# Side-chain swaps in an antibody Fv against a sigma-70 family sigma factor

The target was a sigma-70 family RNA polymerase sigma factor from Bacillota, possibly a single domain of it: LFSVACFLTVHEHSLAAALARLPEQTQEEIFLYYFQHLTQKEIGEQSGWTRSTIGRHIRLALKRLKEEMEVLSHE

The starting Fv, numbered sequentially along each chain, was: VH: QVQLQQPGTELVNPGASLKMSCKTSGYDSEYIRIHWVKQTPGQGLEWIGAIKVGDDNTSYSQKFKGKATLTTDTSSSTAYMQLSSLTSEDSAVYYCARQTLSGLKYWGQGTSVTVSS VL: QIVLTQSPSSLAVSVGEKVTLSCKSSQSLSYSSKKPYNLAWYQQKSGRSPKLLLHWTSTRASGVPDRFTGSGSGTDFTLTISSVKAEDLAVYYCQQQEGMITTFGGGTKLEIK

The two are predicted to dock like this:
């Protein structure tokens, strides 16, 4: 969580909170894909999931993060 | 919270076999990778092997092929390691650890195995 | 099979000193020259299970103090403790992981004078 929050940086407290609510494996997948520049295939090889499953995890996570950031920003 | 539970102590006779458990909790058991690590006094950590829960895909250190056998029971979320033909050189602490994309993040407390004469 | 060689095998330092621990691999650990190396560091205190400190060369695990930093490229990796505390007495292991295949270094024992 800490390392992903540091790399995203936009609304540090709000984003860190939203990231923390994702499943742990999904947080790690986001870190590797966006910040360490691994392909989804490479992440799959490390985790034992298929490339398509990694892609689905990331897509759903981004949707959840967008929704949570919209809620938090109403304050 | 992820937890890995191991029995604390095993006393065994030379020549016997020992099957030890590593019970996991707190995650979906599909695609869980459990590693086994040996540590004897005065030596460092030695990787024994790993198993993917659910499909019994295994990898072994060359040193431990024929000595260790890894299995799982997905219904109970338990990984097992069997050590065969025990000698005093097998006396050690044996850890299980769960692989994440961040490395071996979750560790059991270890099973201390003593092979008596 | 990848071999990880740690140096020194042991050292003793005073509280407040900077410590640098070395881990050298027999082969590159990267998927490519532009991607992070899959190299981790663990701390093990006497009688305890190992604790993950750093992963992917330089990323701190949750709860690890910022005095612990990691770096490296190619085959040469380091763990640095910027100002050692008494609680840092431990053996430190580097580790690589390719899929399920795993190698540990031999360890460096850090003692406090």

All structures and outcomes here came from computational prediction, and none was measured.

## VH Tyr27 to Asp, VH Leu101 to Glu, VL Gly99 to Asp

Against the starting design, the first baseline, these swaps seemed to diminish predicted affinity. VH Leu101, in CDR-H3, had nestled among the target's Glu28, Glu29, Leu32, Ile43, Gln46 and Ser47. VL Gly99 had grazed the target, and VH Tyr27 had no lasting contact. The variant could not be placed reliably. Adding negative charge near target glutamates was a plausible cause, though no single swap could be blamed.

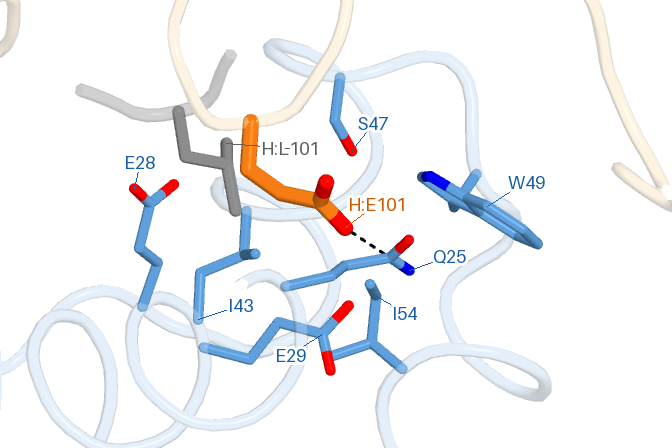
VH Leu101 to Glu near target Glu28, Glu29 and Ile43, with the old side chain gray, the new one orange and target residues blue. Throughout, dashed lines are the polar contacts of just the one model drawn; the text counts only contacts that most of the models share.

## VH Leu101 to Trp, VL Arg60 to Lys

With this pair, the binder was expected to bind less tightly, and its placement was again uncertain. VL Arg60 had made no stable contact, so suspicion fell on VH position 101, where tryptophan may have been too bulky for the space leucine filled.

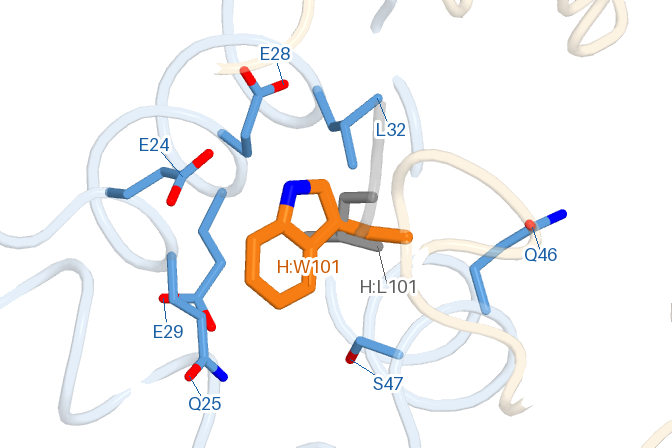
VH Leu101 to Trp near target Glu28, Glu29 and Leu32.

## VH Gln99 to Arg

This variant was predicted to preserve affinity. The glutamine, in CDR-H3, had hydrogen-bonded to the backbone of target Gln46. Arginine kept that bond and also reached the Gln46 side chain, but the extra polar contact brought no evident gain, and the baseline stood.

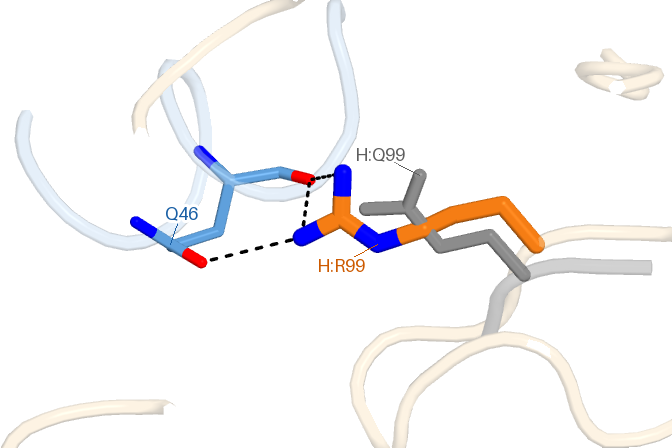
VH Gln99 to Arg beside target Gln46.

## VL Lys35 to Pro, Pro36 to Ile, Glu98 to Tyr

These swaps seemed to leave predicted affinity intact and were not kept. In CDR-L1, proline gave up Lys35's contact with target His37 and its salt bridge to Glu42. Ile36 held target Leu38 but not Gln36, while Tyr98, in CDR-L3, stayed peripheral. VL Tyr31 and Ser32 formed hydrogen bonds to target Glu42, perhaps compensating for the lost bridge.

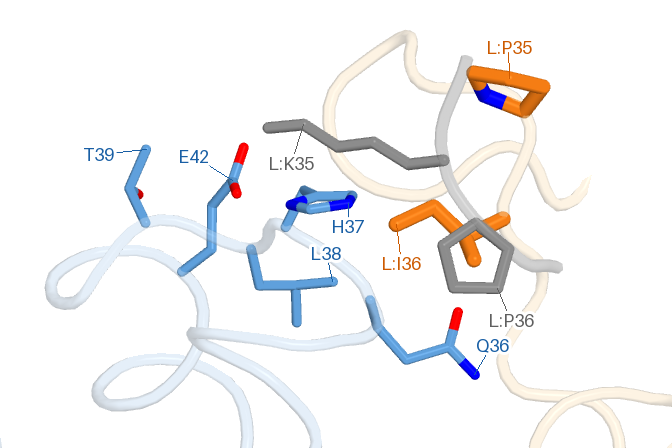
VL Pro36 to Ile and Lys35 to Pro near target Gln36, His37, Leu38 and Glu42.

## VL Pro36 to Ile

With this swap alone, the binder was expected to bind about as tightly, so the baseline remained. Isoleucine lay against target Gln36 and Leu38 as proline had, suggesting that either nonpolar side chain suited the spot. Target Glu42 again traded its salt bridge with VL Lys35 for hydrogen bonds with VL Tyr31 and Ser32.

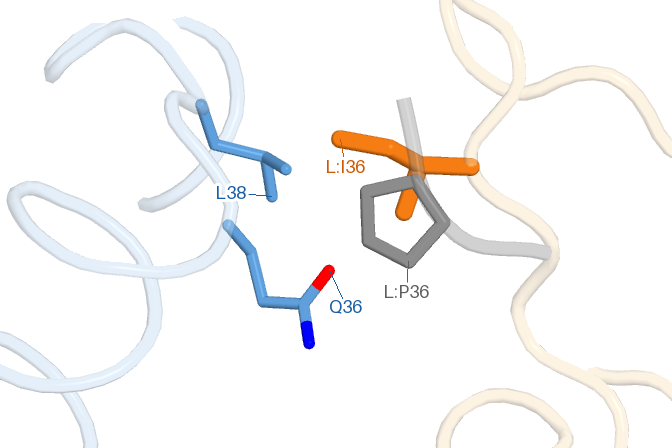
VL Pro36 to Ile beside target Gln36 and Leu38.

## VH Leu101 to Phe, VL Lys35 to Ser, VL Asn38 to Gln

This variant was predicted to lower affinity sharply, and no trustworthy binding arrangement emerged. It replaced the well-packed leucine, the lysine that paired with target Glu42, and an asparagine at the edge of target Gln46. Losing that lysine had been tolerated earlier, so a poorly fitting ring at VH 101 was a reasonable suspect, though the swaps were not separated.

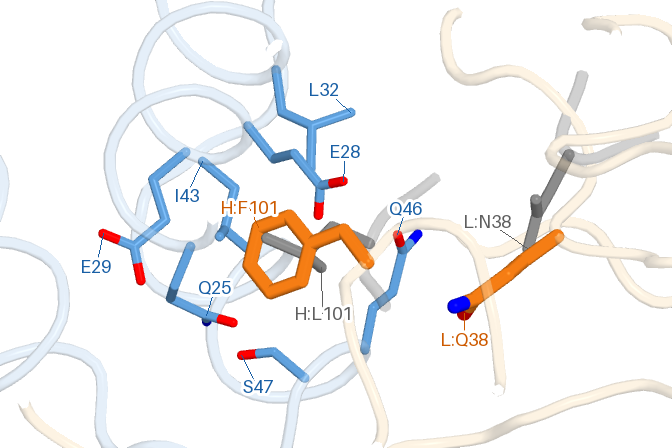
VH Leu101 to Phe and VL Asn38 to Gln near target Glu28, Leu32 and Gln46.

## VL Tyr31 to Asn

This CDR-L1 swap seemed to leave computed affinity unchanged and was set aside. Neither side chain engaged the target consistently, so the ring apparently contributed little in this baseline.

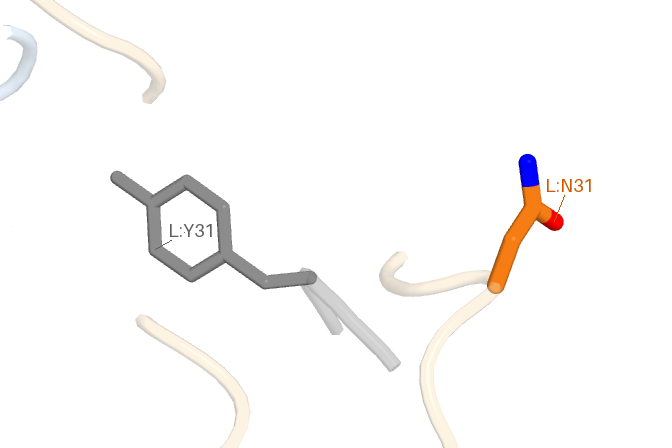
VL Tyr31 to Asn, with the old binder laid onto the new pose and no target residue near enough to draw.

## VH Tyr31 to Leu, Thr100 to His, Leu101 to Trp

With these swaps, the binder was expected to bind less tightly. VH Tyr31, in CDR-H1, had rested on target Trp49, and VH Thr100 had brushed target Glu28. The new complex was too uncertain to read, but the loss fitted the pattern of earlier designs that replaced VH Leu101.

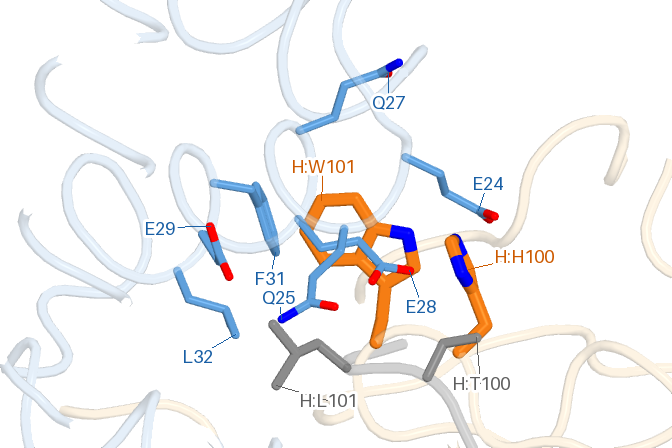
VH Leu101 to Trp and Thr100 to His, laid onto the baseline pose near target Glu28, Phe31 and Leu32.

## VL Tyr31 to Gly, Asn38 to Asp

This variant was predicted to lower affinity and had no dependable pose. VL Tyr31 had lacked a regular partner, and VL Asn38 had only skimmed target Gln46. Glycine could have loosened the loop, or aspartate could have been unwelcome near the acidic target surface.

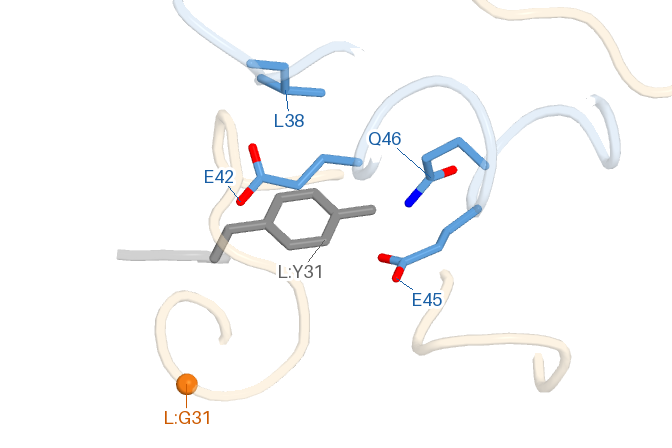
VL Tyr31 to Gly, laid onto the baseline pose near target Leu38, Glu42, Glu45 and Gln46.

## VL Tyr31 to Asn, Arg60 to Met

The pair seemed to leave predicted affinity intact and was not adopted. Neither position held the target before or after, and a new hydrogen bond from VH Arg33 to the backbone of target Glu45 made no clear difference. Tolerance of methionine at VL 60 further implicated tryptophan in the earlier design with VL Arg60 to Lys.

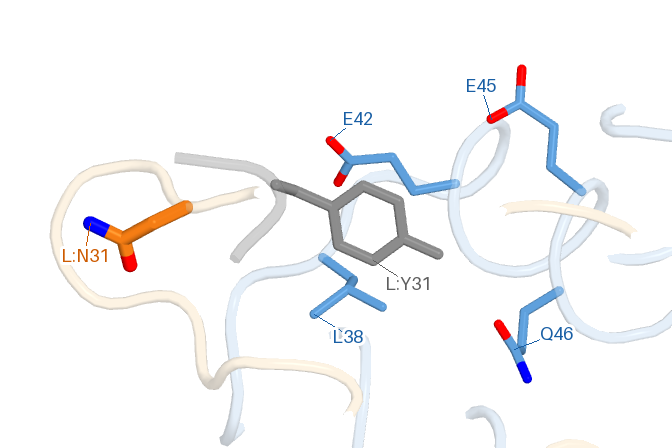
VL Tyr31 to Asn near target Leu38, Glu42, Glu45 and Gln46.

## VL Asn38 to Asp

With this single swap, the binder was expected to bind less tightly, and its position became uncertain. Asparagine's slight contact with target Gln46 hardly explained that. Aspartate has nearly the same shape, so its charge was the likely problem, and it could have accounted for the loss seen alongside VL Tyr31 to Gly.

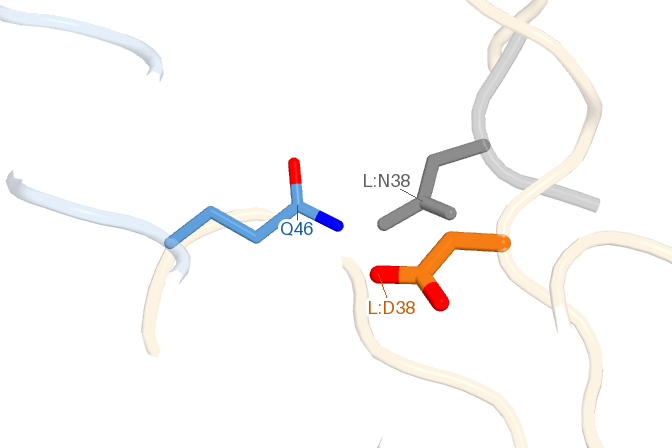
VL Asn38 to Asp beside target Gln46.

## VL Asn38 to Phe, Glu98 to Tyr

This variant was predicted to enhance affinity and became the baseline. Phenylalanine spread across target Leu32, Leu38 and Gln46, while Tyr98 touched Gln46 as lightly as glutamate had. VL Trp56 left target Leu38 and Gln46 and gained Phe31. VH Ser102 and VL Gln97 also added hydrogen bonds, to target Glu28 and Gln46 respectively.

A greasy patch would plausibly welcome a ring and disfavor aspartate, fitting the results at VL 38. Still, phenylalanine was never tried alone, and removing the charge at VL 98 may have helped.

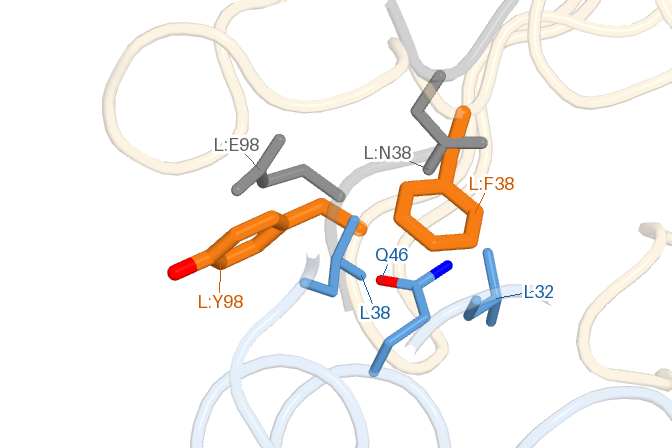
VL Asn38 to Phe and Glu98 to Tyr near target Leu32, Leu38 and Gln46.

## VH Arg33 to Met

This CDR-H1 swap seemed to enhance predicted affinity and joined the baseline. Arginine had hydrogen-bonded to the backbone of target Gln46 and leaned on Ser47, whereas methionine settled against Gly48 and Trp49. Its flexible, nonpolar side chain probably suited the tryptophan and cost less to bury than a charge.

VH Lys52 also reached target Trp49, VH Tyr31 met His57, and VH Gln99 bonded to the Ser47 backbone. VH Leu101 and VL Gly99 each lost a contact with target Gln46.

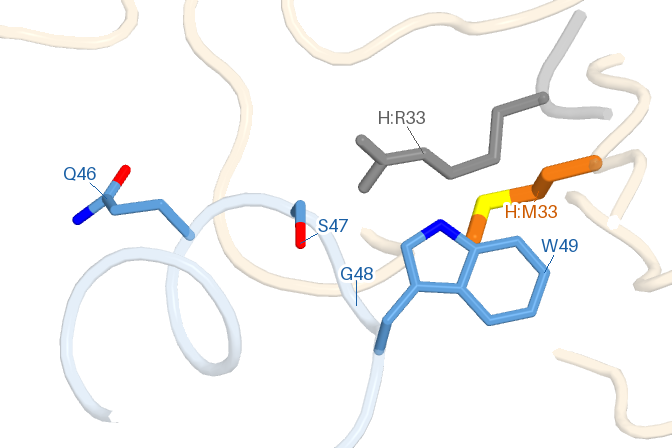
VH Arg33 to Met near target Gln46, Ser47, Gly48 and Trp49.

## VH Ser102 to His

With histidine here, the binder was expected to bind less tightly. Serine, in CDR-H3, had gripped target Glu28 through both its backbone and its hydroxyl. Histidine bonded to and packed against Glu28 but lost the backbone bond. VL Trp56 also let go of target Glu28, and VL Tyr31 of Glu45. The larger side chain probably disturbed a close fit.

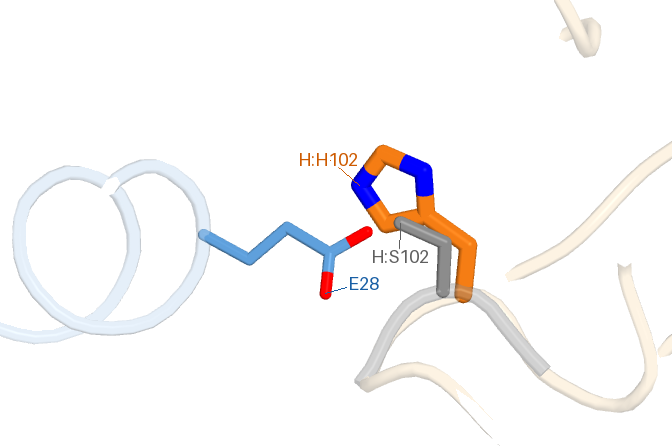
VH Ser102 to His beside target Glu28.

## VH Ile32 to Thr, VL Lys35 to Pro, VL Pro36 to Val

This variant was predicted to enhance affinity, and all its swaps were carried forward. VH Thr32 grazed target Trp49 as isoleucine had, and VL Val36 kept proline's contacts with target Gln36 and Leu38. VL Pro35 surrendered lysine's contacts with target Leu38 and Glu42. VL Ser32 moved against Glu42 as VL Tyr31 left it and Glu45, while VH Tyr31 lost target Trp49 and gained Pro23.

These contacts did not explain the gain. Moving the proline might have reshaped CDR-L1, but a similar change had been neutral on the starting design.

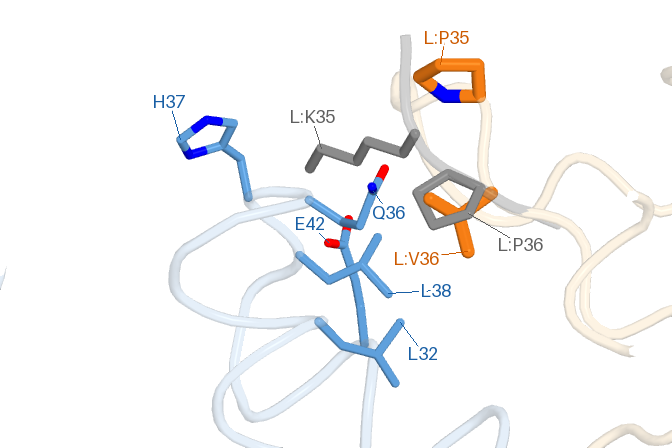
VL Pro36 to Val and Lys35 to Pro near target Gln36, His37, Leu38 and Glu42.

## VH Gly54 to Tyr, VH Ser102 to His, VL Thr102 to Ser

These swaps seemed to diminish predicted affinity greatly. VH His102 reached target Glu24 and Glu28 but again lacked serine's backbone bond. The binder shifted, and despite new contacts elsewhere, VH Tyr31 came away from target Pro23, Gln25 and His57. The other swapped positions had no settled target contact before or after, though they may have indirectly deepened the loss that histidine had caused alone.

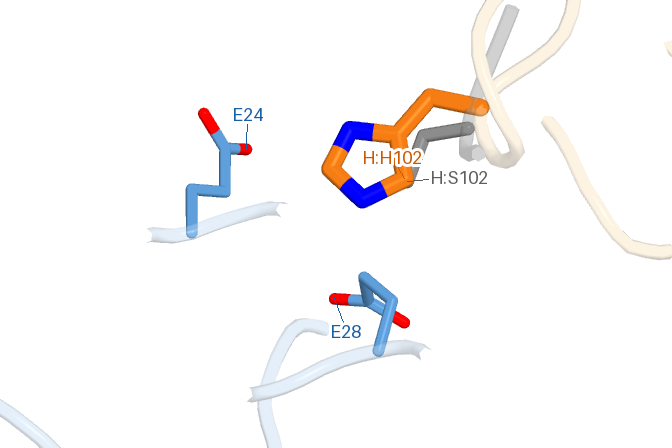
VH Ser102 to His near target Glu24 and Glu28.

## VL Gly99 to Asn

With this CDR-L3 swap, the binder was expected to bind about as tightly, and glycine was retained. Glycine had made backbone-to-backbone hydrogen bonds with target Glu45 and Gln46, and asparagine kept only the bond to Glu45. Main-chain bonding may explain why a modest neutral side chain was tolerated.

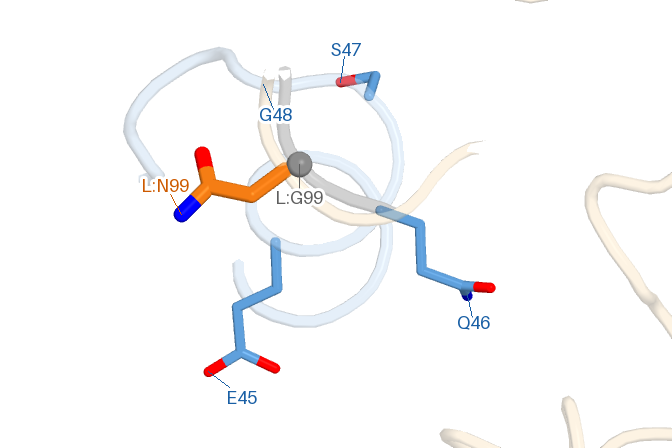
VL Gly99 to Asn near target Glu45, Gln46, Ser47 and Gly48.

## The resulting design

The best design carried VH Ile32 to Thr and Arg33 to Met, with VL Lys35 to Pro, Pro36 to Val, Asn38 to Phe and Glu98 to Tyr. It was predicted to bind far better than the start, with moderate confidence in the modelled interface.

Its sequence was: VH: QVQLQQPGTELVNPGASLKMSCKTSGYDSEYTMIHWVKQTPGQGLEWIGAIKVGDDNTSYSQKFKGKATLTTDTSSSTAYMQLSSLTSEDSAVYYCARQTLSGLKYWGQGTSVTVSS VL: QIVLTQSPSSLAVSVGEKVTLSCKSSQSLSYSSKPVYFLAWYQQKSGRSPKLLLHWTSTRASGVPDRFTGSGSGTDFTLTISSVKAEDLAVYYCQQQYGMITTFGGGTKLEIK

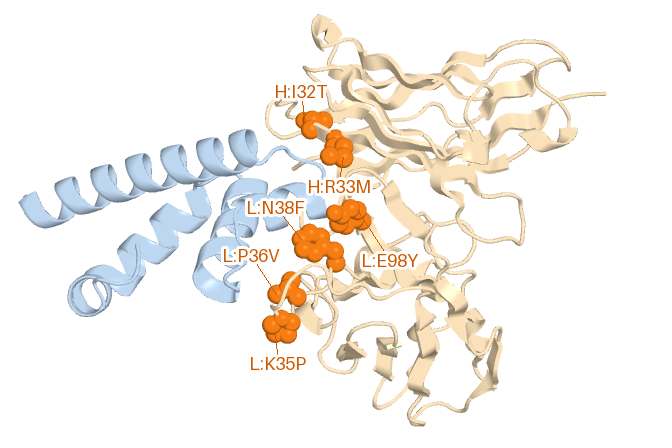
The final complex, with the target pale blue, the binder pale orange and side chains that differ from the start as orange spheres.

## What the predictions favored for this target

At the center, the predictions favored leucine at VH 101, packed among target Gln25, Glu28, Glu29, Leu32 and Ser47, and a small serine at VH 102, bonded to Glu28. Nonpolar side chains were favored on either side: methionine at VH 33 against target Gly48 and Trp49, and probably phenylalanine at VL 38 against Leu32 and Gln46. VL Trp56 covered target Phe31 and Leu32, while proline, isoleucine or valine served at VL 36.

Polar contacts completed the modelled interface. VH Lys105 and Tyr106 held target Glu24, and VH Glu30 paired with target Arg56, though these positions were never varied. VH Gln99, VL Gln97 and VL Gly99 bonded to the target backbone between Glu45 and Ser47. The salt bridge from VL Lys35 appeared dispensable.

The predictions argued against aspartate at VL 38 and histidine at VH 102, each unfavorable alone. They also argued against glutamate or an aromatic ring at VH 101, although those always came with other swaps.